# Side-chain changes in a minibinder against a DUF2267 domain-containing protein

The target was a DUF2267 domain-containing protein from Sphingomonadales.

Target sequence: MSALGLRQFDKAVQDANIWLDDLMRALDWDDKARAFRLLRSTLHALRDRLPVAEAVDLSAQLPTLIRGVYFEGWTPRATPTNEKTAEDFADKIDGAFPEGLNIDPITLVEGALEVIASHVSEGEIDNVKGCLPPDIRSLWPRTMA

Starting binder sequence: QYYYEYFRRIIIRMQRADPGAKRRRKQYRRLRRKILEAADGPNGFEDQVQALIDYLEEVRAEQ

Predicted structure:
């Protein structure tokens, strides 16, 4: 059954749900709406921190619905921002959680980056990490030895 | 090879169960760095477990 009447739309929703399910599993969460807010805010922080050209290159590997979310509200003229530490980068998600976060944003962002890295080519992830300071790079999952 | 993923889930559960988790955020961040550094060492997983044990003993001693 296609709720949207077009297979391309069904696939876009299916792909987005796969990402959200992966994130819920990575964080041991059962709230998809919280997972979505985390994924969106992490993608926005990442988009904003990368040089514009790399932010665009990364977008090419996102599934359609996630890519649309990635581009929401972007100000390319203000990109890249200048976070140097894992703390400053991860704290960018605070605005998506007005109720407050007891779990450290660093831990949450690491889970989101793990999900992103599992769906994007290794070469593109290497390019992204190469644009980031070492402390922010440490948020990304380690490659298999 | 993704030993930190296992510890992240433990740390999430610890923070969820800890009413003072926000107050102890600096301590949790120090633990994270120790676990990541231990992953690069010769006794990886064992050293990561020890970092967690040391943290728990440190918190208990502060009571």

All structures and binding outcomes described here were computed by structure prediction, and none was measured.

## Step 1: R29K

R29K, in the binder's second helix, was predicted to be very harmful relative to the template (the best design so far, here the starting sequence). Arginine had lain against target E87, D104 and I106 and formed salt bridges with D91 and D104. With lysine, the binder could not be placed reliably. Since the positive charge was preserved, the site probably depended on arginine's reach and its broad guanidinium group, which can engage several carboxylates at once.

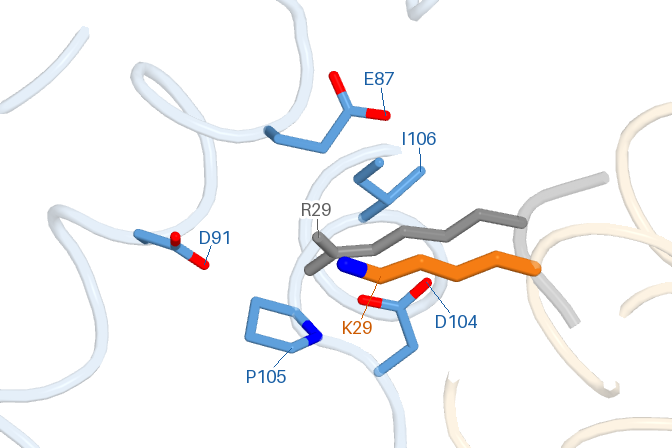
R29K beside target E87, D91, D104 and I106, with the old side chain in gray, the new one in orange and target residues in blue. Dashes in these pictures mark polar contacts in a single prediction; only those that persist from model to model count as bonds in the text.

## Step 2: R8H/P19V/D40Y

The combination R8H/P19V/D40Y was predicted to be severely damaging. In the template, R8 of the first helix had rested on target T107 and E110 and paired with E114, loop residue P19 had grazed target N102, and D40 of the second helix had paired with target R142. The variant gave no dependable complex. Removing charge pairs from both helices was a plausible cause, but no single change could be blamed.

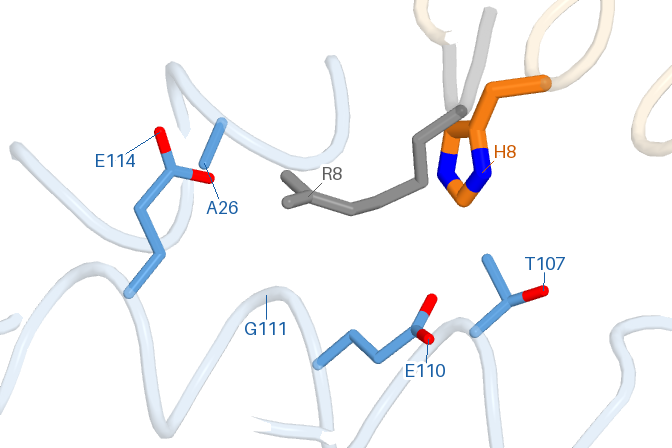
R8H with target A26, T107, E110, G111 and E114.

## Step 3: Q15R

Q15R, in the first helix, was predicted to be highly harmful. Glutamine had contacted target I103 and hydrogen-bonded to the backbone of D104, while its own backbone bonded to N102. The arginine variant had no well-defined binding mode, suggesting that a compact, neutral amide fitted this target loop better than a long, charged side chain.

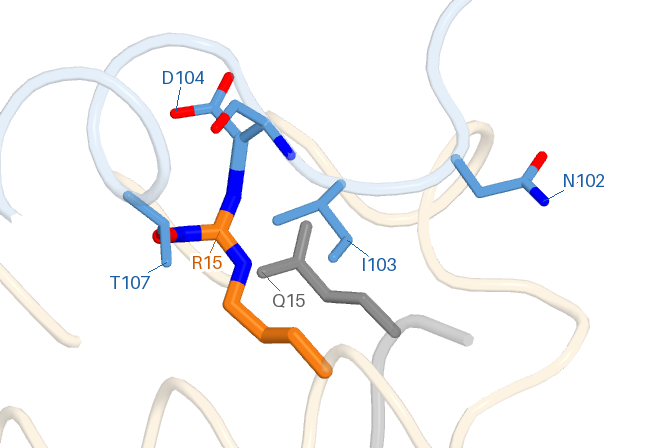
R16's neighboring change, Q15R, shown with target N102, I103, D104 and T107.

## Step 4: R16P

Placing proline late in the first helix, R16P, was predicted to be strongly damaging. Arginine had engaged target D28 through a salt bridge and a hydrogen bond to its backbone, whereas proline only brushed N102. Binder Q15 and D18 also lost their hydrogen bonds to the target's N102–D104 loop, and new salt bridges from binder R8 and R25 did not compensate. Proline lacks a backbone NH and may have distorted the end of the helix, displacing its neighbors.

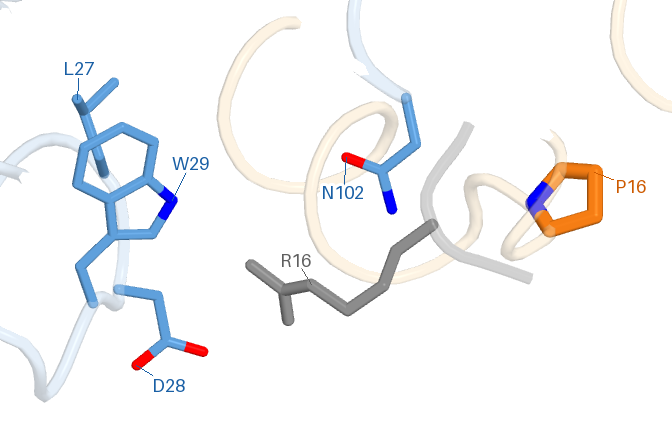
R16P near target L27, D28, W29 and N102.

## Step 5: A21M/R29Y/L36A

A21M/R29Y/L36A, all in the second helix, was predicted to be very harmful. Binder A21 had lightly touched target N102, R29 had bridged D91 and D104, and the backbone of L36 had hydrogen-bonded to R142. No trustworthy arrangement emerged for the variant. Given step 1, the loss of R29 was the likeliest cause, although this step could not separate the changes.

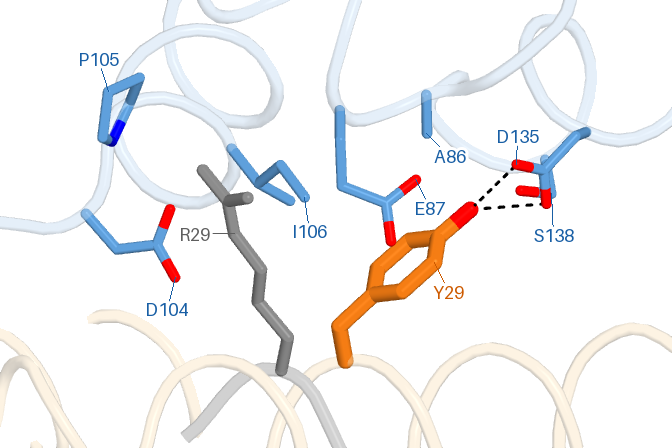
R29Y among target E87, D104, P105, I106 and S138.

## Step 6: R29N

R29N was predicted to be severely damaging, and the binder's position on the target became uncertain. Asparagine can donate hydrogen bonds, but it is short and uncharged, so it presumably could neither replace the second-helix arginine's salt bridges with target D91 and D104 nor cover I106.

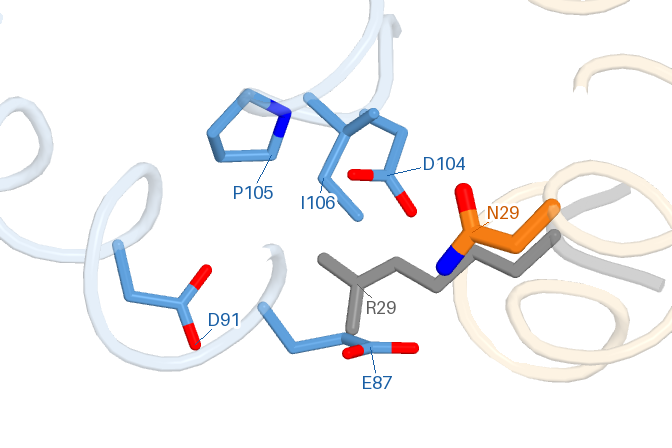
R29N with target E87, D91, D104, P105 and I106.

## Step 7: R29Y

On its own, R29Y was predicted to be highly harmful, again leaving no reliable complex. Tyrosine offered bulk but no positive charge for the acidic cluster of target E87, D91 and D104, and this change alone was enough to account for step 5. Together, the lysine, asparagine and tyrosine variants suggested that the site required arginine's combination of charge, length and shape.

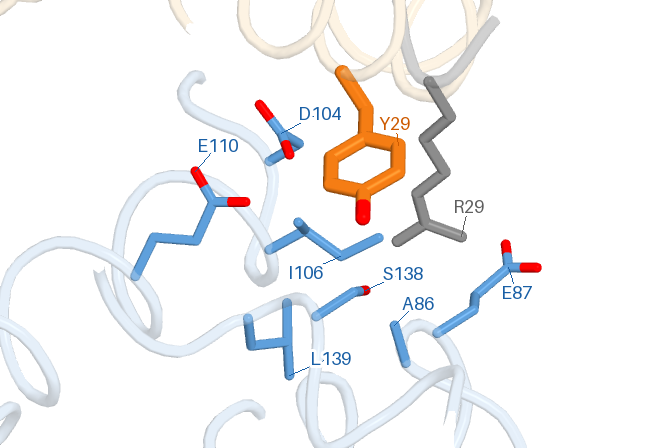
R29Y with target E87, D104, I106, E110 and L139.

## Step 8: R16E

The charge reversal R16E, in the first helix, was predicted to be helpful. Glutamate gave up arginine's bonds to target D28, forming instead a salt bridge with target R34 and lying against I103. The gain came despite lost contacts between binder I12 and target L27, binder R29 and target D91, and binder R32 and target S138.

Position 16 evidently lay within reach of either charge, and the basic partner seemed to suit it better. The result also implied that proline's effect in step 4 owed more to the backbone than to the loss of D28. This variant became the template.

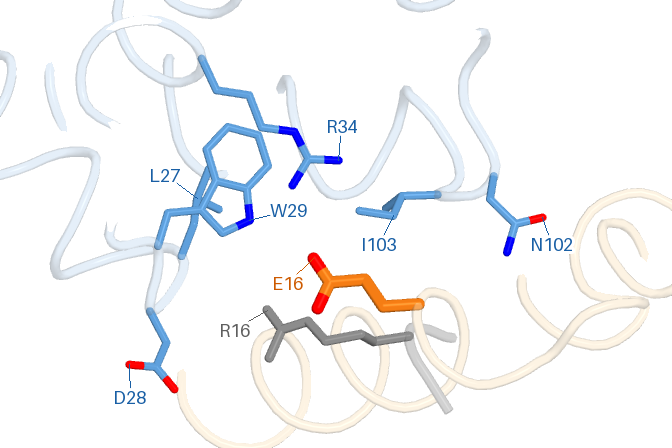
R16E with target D28, W29, R34 and I103.

## Step 9: I11L/G20Q/L36K

I11L/G20Q/L36K was predicted to be advantageous. Neither position 11 in the first helix nor position 20 in the following loop made lasting contact with the target, before or after. In the second helix, L36 had only skimmed target R142, whereas K36 formed a salt bridge with E110 and a hydrogen bond to the backbone of S138. Binder I12 regained target L27, and binder R29 regained D91.

A lysine beside an acidic target residue offered the most direct explanation, but the other changes might have contributed through the binder's own structure. All three were carried into the new template.

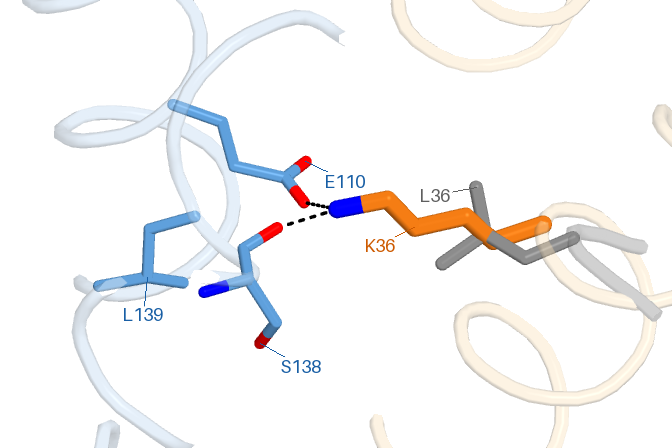
L36K beside target E110, S138 and L139.

## Step 10: R32H

R32H, midway along the second helix, was predicted to be very damaging. Arginine had leaned on target I106 and E110 and formed a salt bridge with the latter. Histidine stayed against I106 and added T107, but offered E110 only a hydrogen bond. Trading a charge pair for a shorter, largely neutral ring may have weakened the modelled interaction.

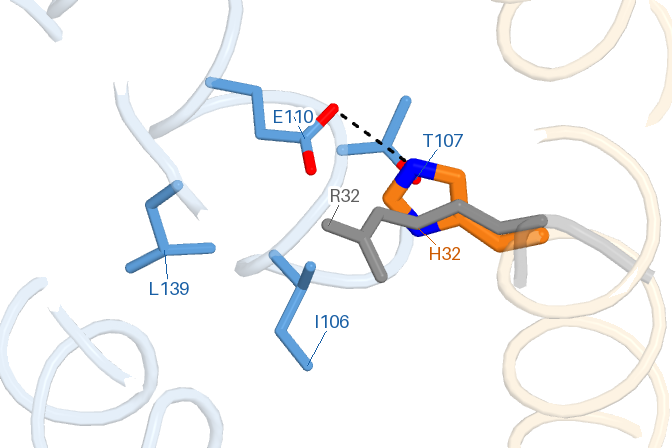
R32H with target I106, T107, E110 and L139.

## Step 11: A21G

At the start of the second helix, A21G was predicted to be strongly harmful. Alanine had sat against target N102, which glycine scarcely reached. New contacts from binder R25 to target D94 and P105 did not make up the difference. The effect was large for a single methyl group, so glycine's flexibility may also have loosened the helix.

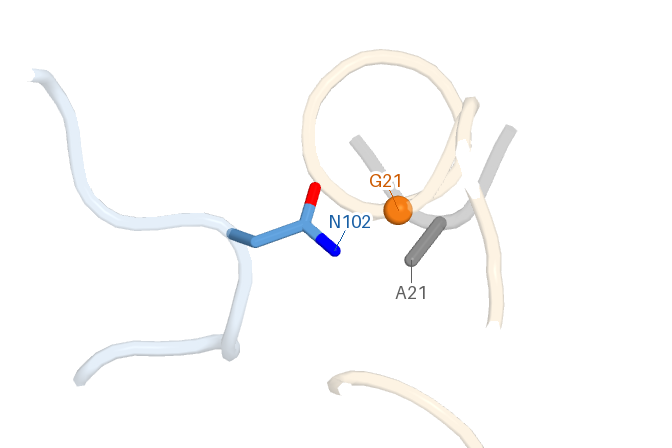
A21G next to target N102.

## Step 12: A21H

A21H was predicted to be severely damaging. Where alanine had fitted against target N102, histidine left the binder without a credible placement, perhaps because its ring crowded the target loop. With the glycine result, this pointed to a position suited to a small, helix-favoring side chain.

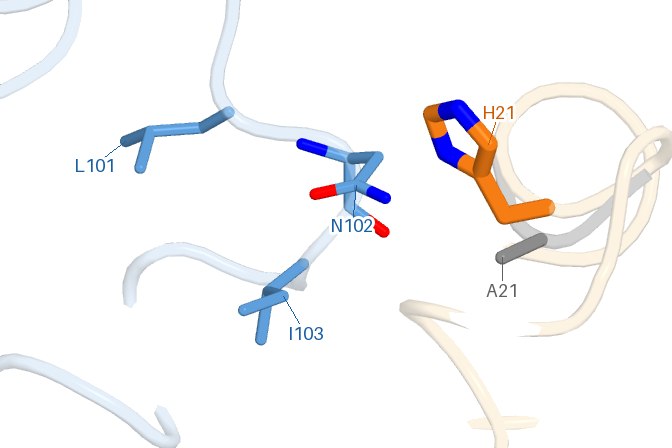
A21H with target L101, N102 and I103.

## Step 13: E5A/R32H/E37A

E5A/R32H/E37A was predicted to be tolerated, leaving the design about level with the template, which was retained. In the first helix, alanine removed the like-charge approach of E5 to target E114. In the second, position 37 stayed clear of the target, while H32 contacted I106 and T107 and hydrogen-bonded to T107 and E110. Binder R8 lost its packing against E110.

Because R32H alone had been very damaging, the accompanying changes apparently offset it. Reduced repulsion from an acidic target surface was one possible reason, but neither alanine was tested alone.

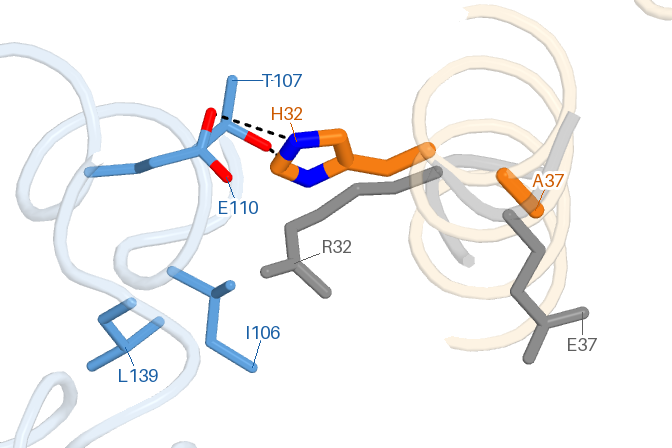
R32H and E37A, shown with target I106, T107, E110 and L139.

## Step 14: R32F

R32F was predicted to be highly harmful. Phenylalanine preserved the second-helix arginine's packing on target I106 and E110 but could not form the salt bridge. Contacts also shifted along the first helix: binder Y4 and R8 no longer lay against target E110, R8 met G111, and R9 exchanged packing on A26 for a hydrogen bond to the backbone of target R25. Packing alone thus seemed insufficient at position 32, where both the histidine and phenylalanine results favored a polar partner for E110, preferably a charged one.

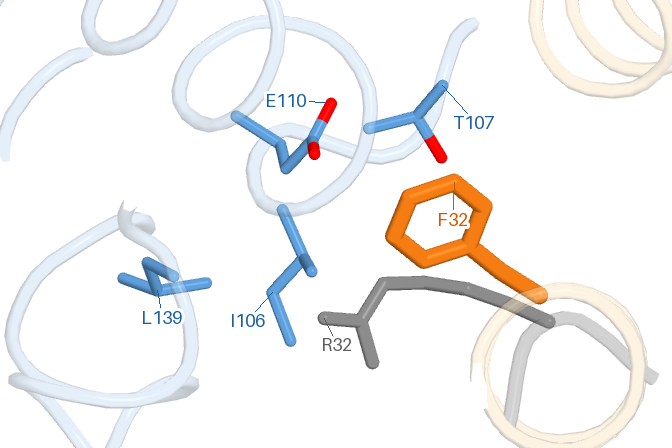
R32F against target I106, T107, E110 and L139.

## Step 15: I12A

The truncation I12A, in the first helix, was predicted to be harmful. Isoleucine had filled a largely hydrophobic patch formed by target L27, I103, T107 and L108, of which alanine reached only I103. The smaller side chain probably left this surface poorly covered.

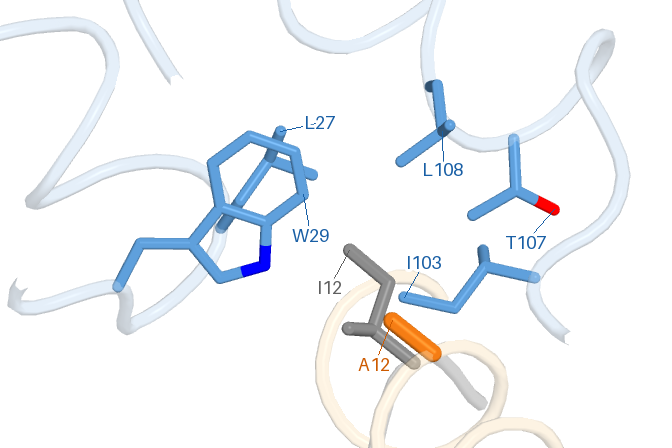
I12A with target L27, W29, I103, T107 and L108.

## Step 16: Y4L/E5A/E62A

Y4L/E5A/E62A was predicted to be damaging. Early in the first helix, Y4 had both rested on and hydrogen-bonded to target E110, whereas leucine made no sustained contact. A5 merely grazed target E114, position 62 in the third helix remained away from the interface, and binder R8 gained contact with target G111. Loss of the tyrosine was the most plausible cause, although it was not isolated. Any benefit from removing the charge at position 5 was too small to rescue the combination.

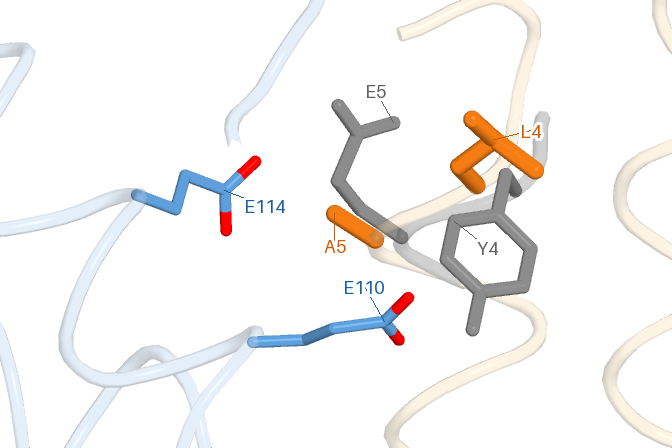
Y4L and E5A with target E110 and E114.

## Step 17: Y2N

Y2N, in the binder's N-terminal loop, was predicted to be helpful, and the variant became the template. Tyrosine had lain against target R142 and M144, while asparagine had no persistent partner on the target. The contacts did not explain the gain, though they indicated that this peripheral packing was dispensable.

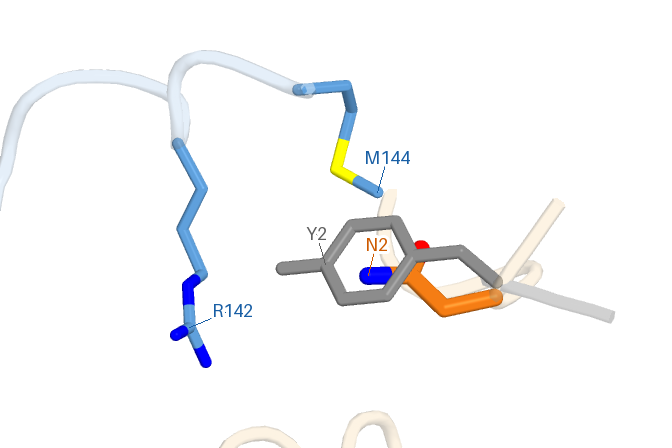
Y2N near target R142 and M144.

## The resulting design

The best design overall carried Y2N/I11L/R16E/G20Q/L36K. Its interface was modelled with confidence, and together the changes were predicted to be highly advantageous relative to the starting binder.

Resulting binder sequence: QNYYEYFRRILIRMQEADPQAKRRRKQYRRLRRKIKEAADGPNGFEDQVQALIDYLEEVRAEQ

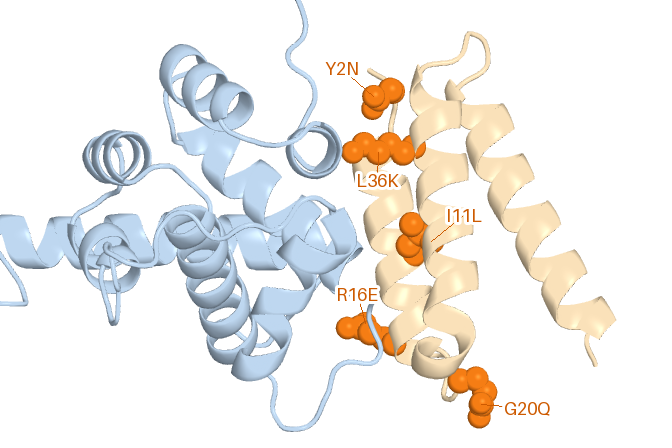
The whole complex, with the target in pale blue, the binder in pale orange and side chains that differ from the start as orange spheres.

## What the predictions favored against this target

The predictions favored a binder that presented positive charge to the target's acidic surface from its second helix. Binder position 29 needed arginine, facing target E87, D91 and D104. Target E110 was best met by arginine at 32, with support from lysine at 36 and tyrosine at 4. Binder R8, paired with target E110 and E114, and binder D40, paired with target R142, also appeared worth keeping, although the evidence for positions 4, 8, 36 and 40 came only from combined changes.

Along the first helix, the models preferred a bulky aliphatic residue at 12 to cover target L27, I103 and L108, glutamine at 15 to bond to the backbone of D104, and glutamate at 16 to pair with R34. Position 21 favored alanine against target N102, and position 2 did better with asparagine than with tyrosine.

The predictions argued against replacing R29, even with lysine, and against arginine at 15, proline at 16, glycine or histidine at 21, and alanine at 12. Phenylalanine at 32 was also disfavored, and histidine there was tolerated only alongside the removal of binder E5 and E37.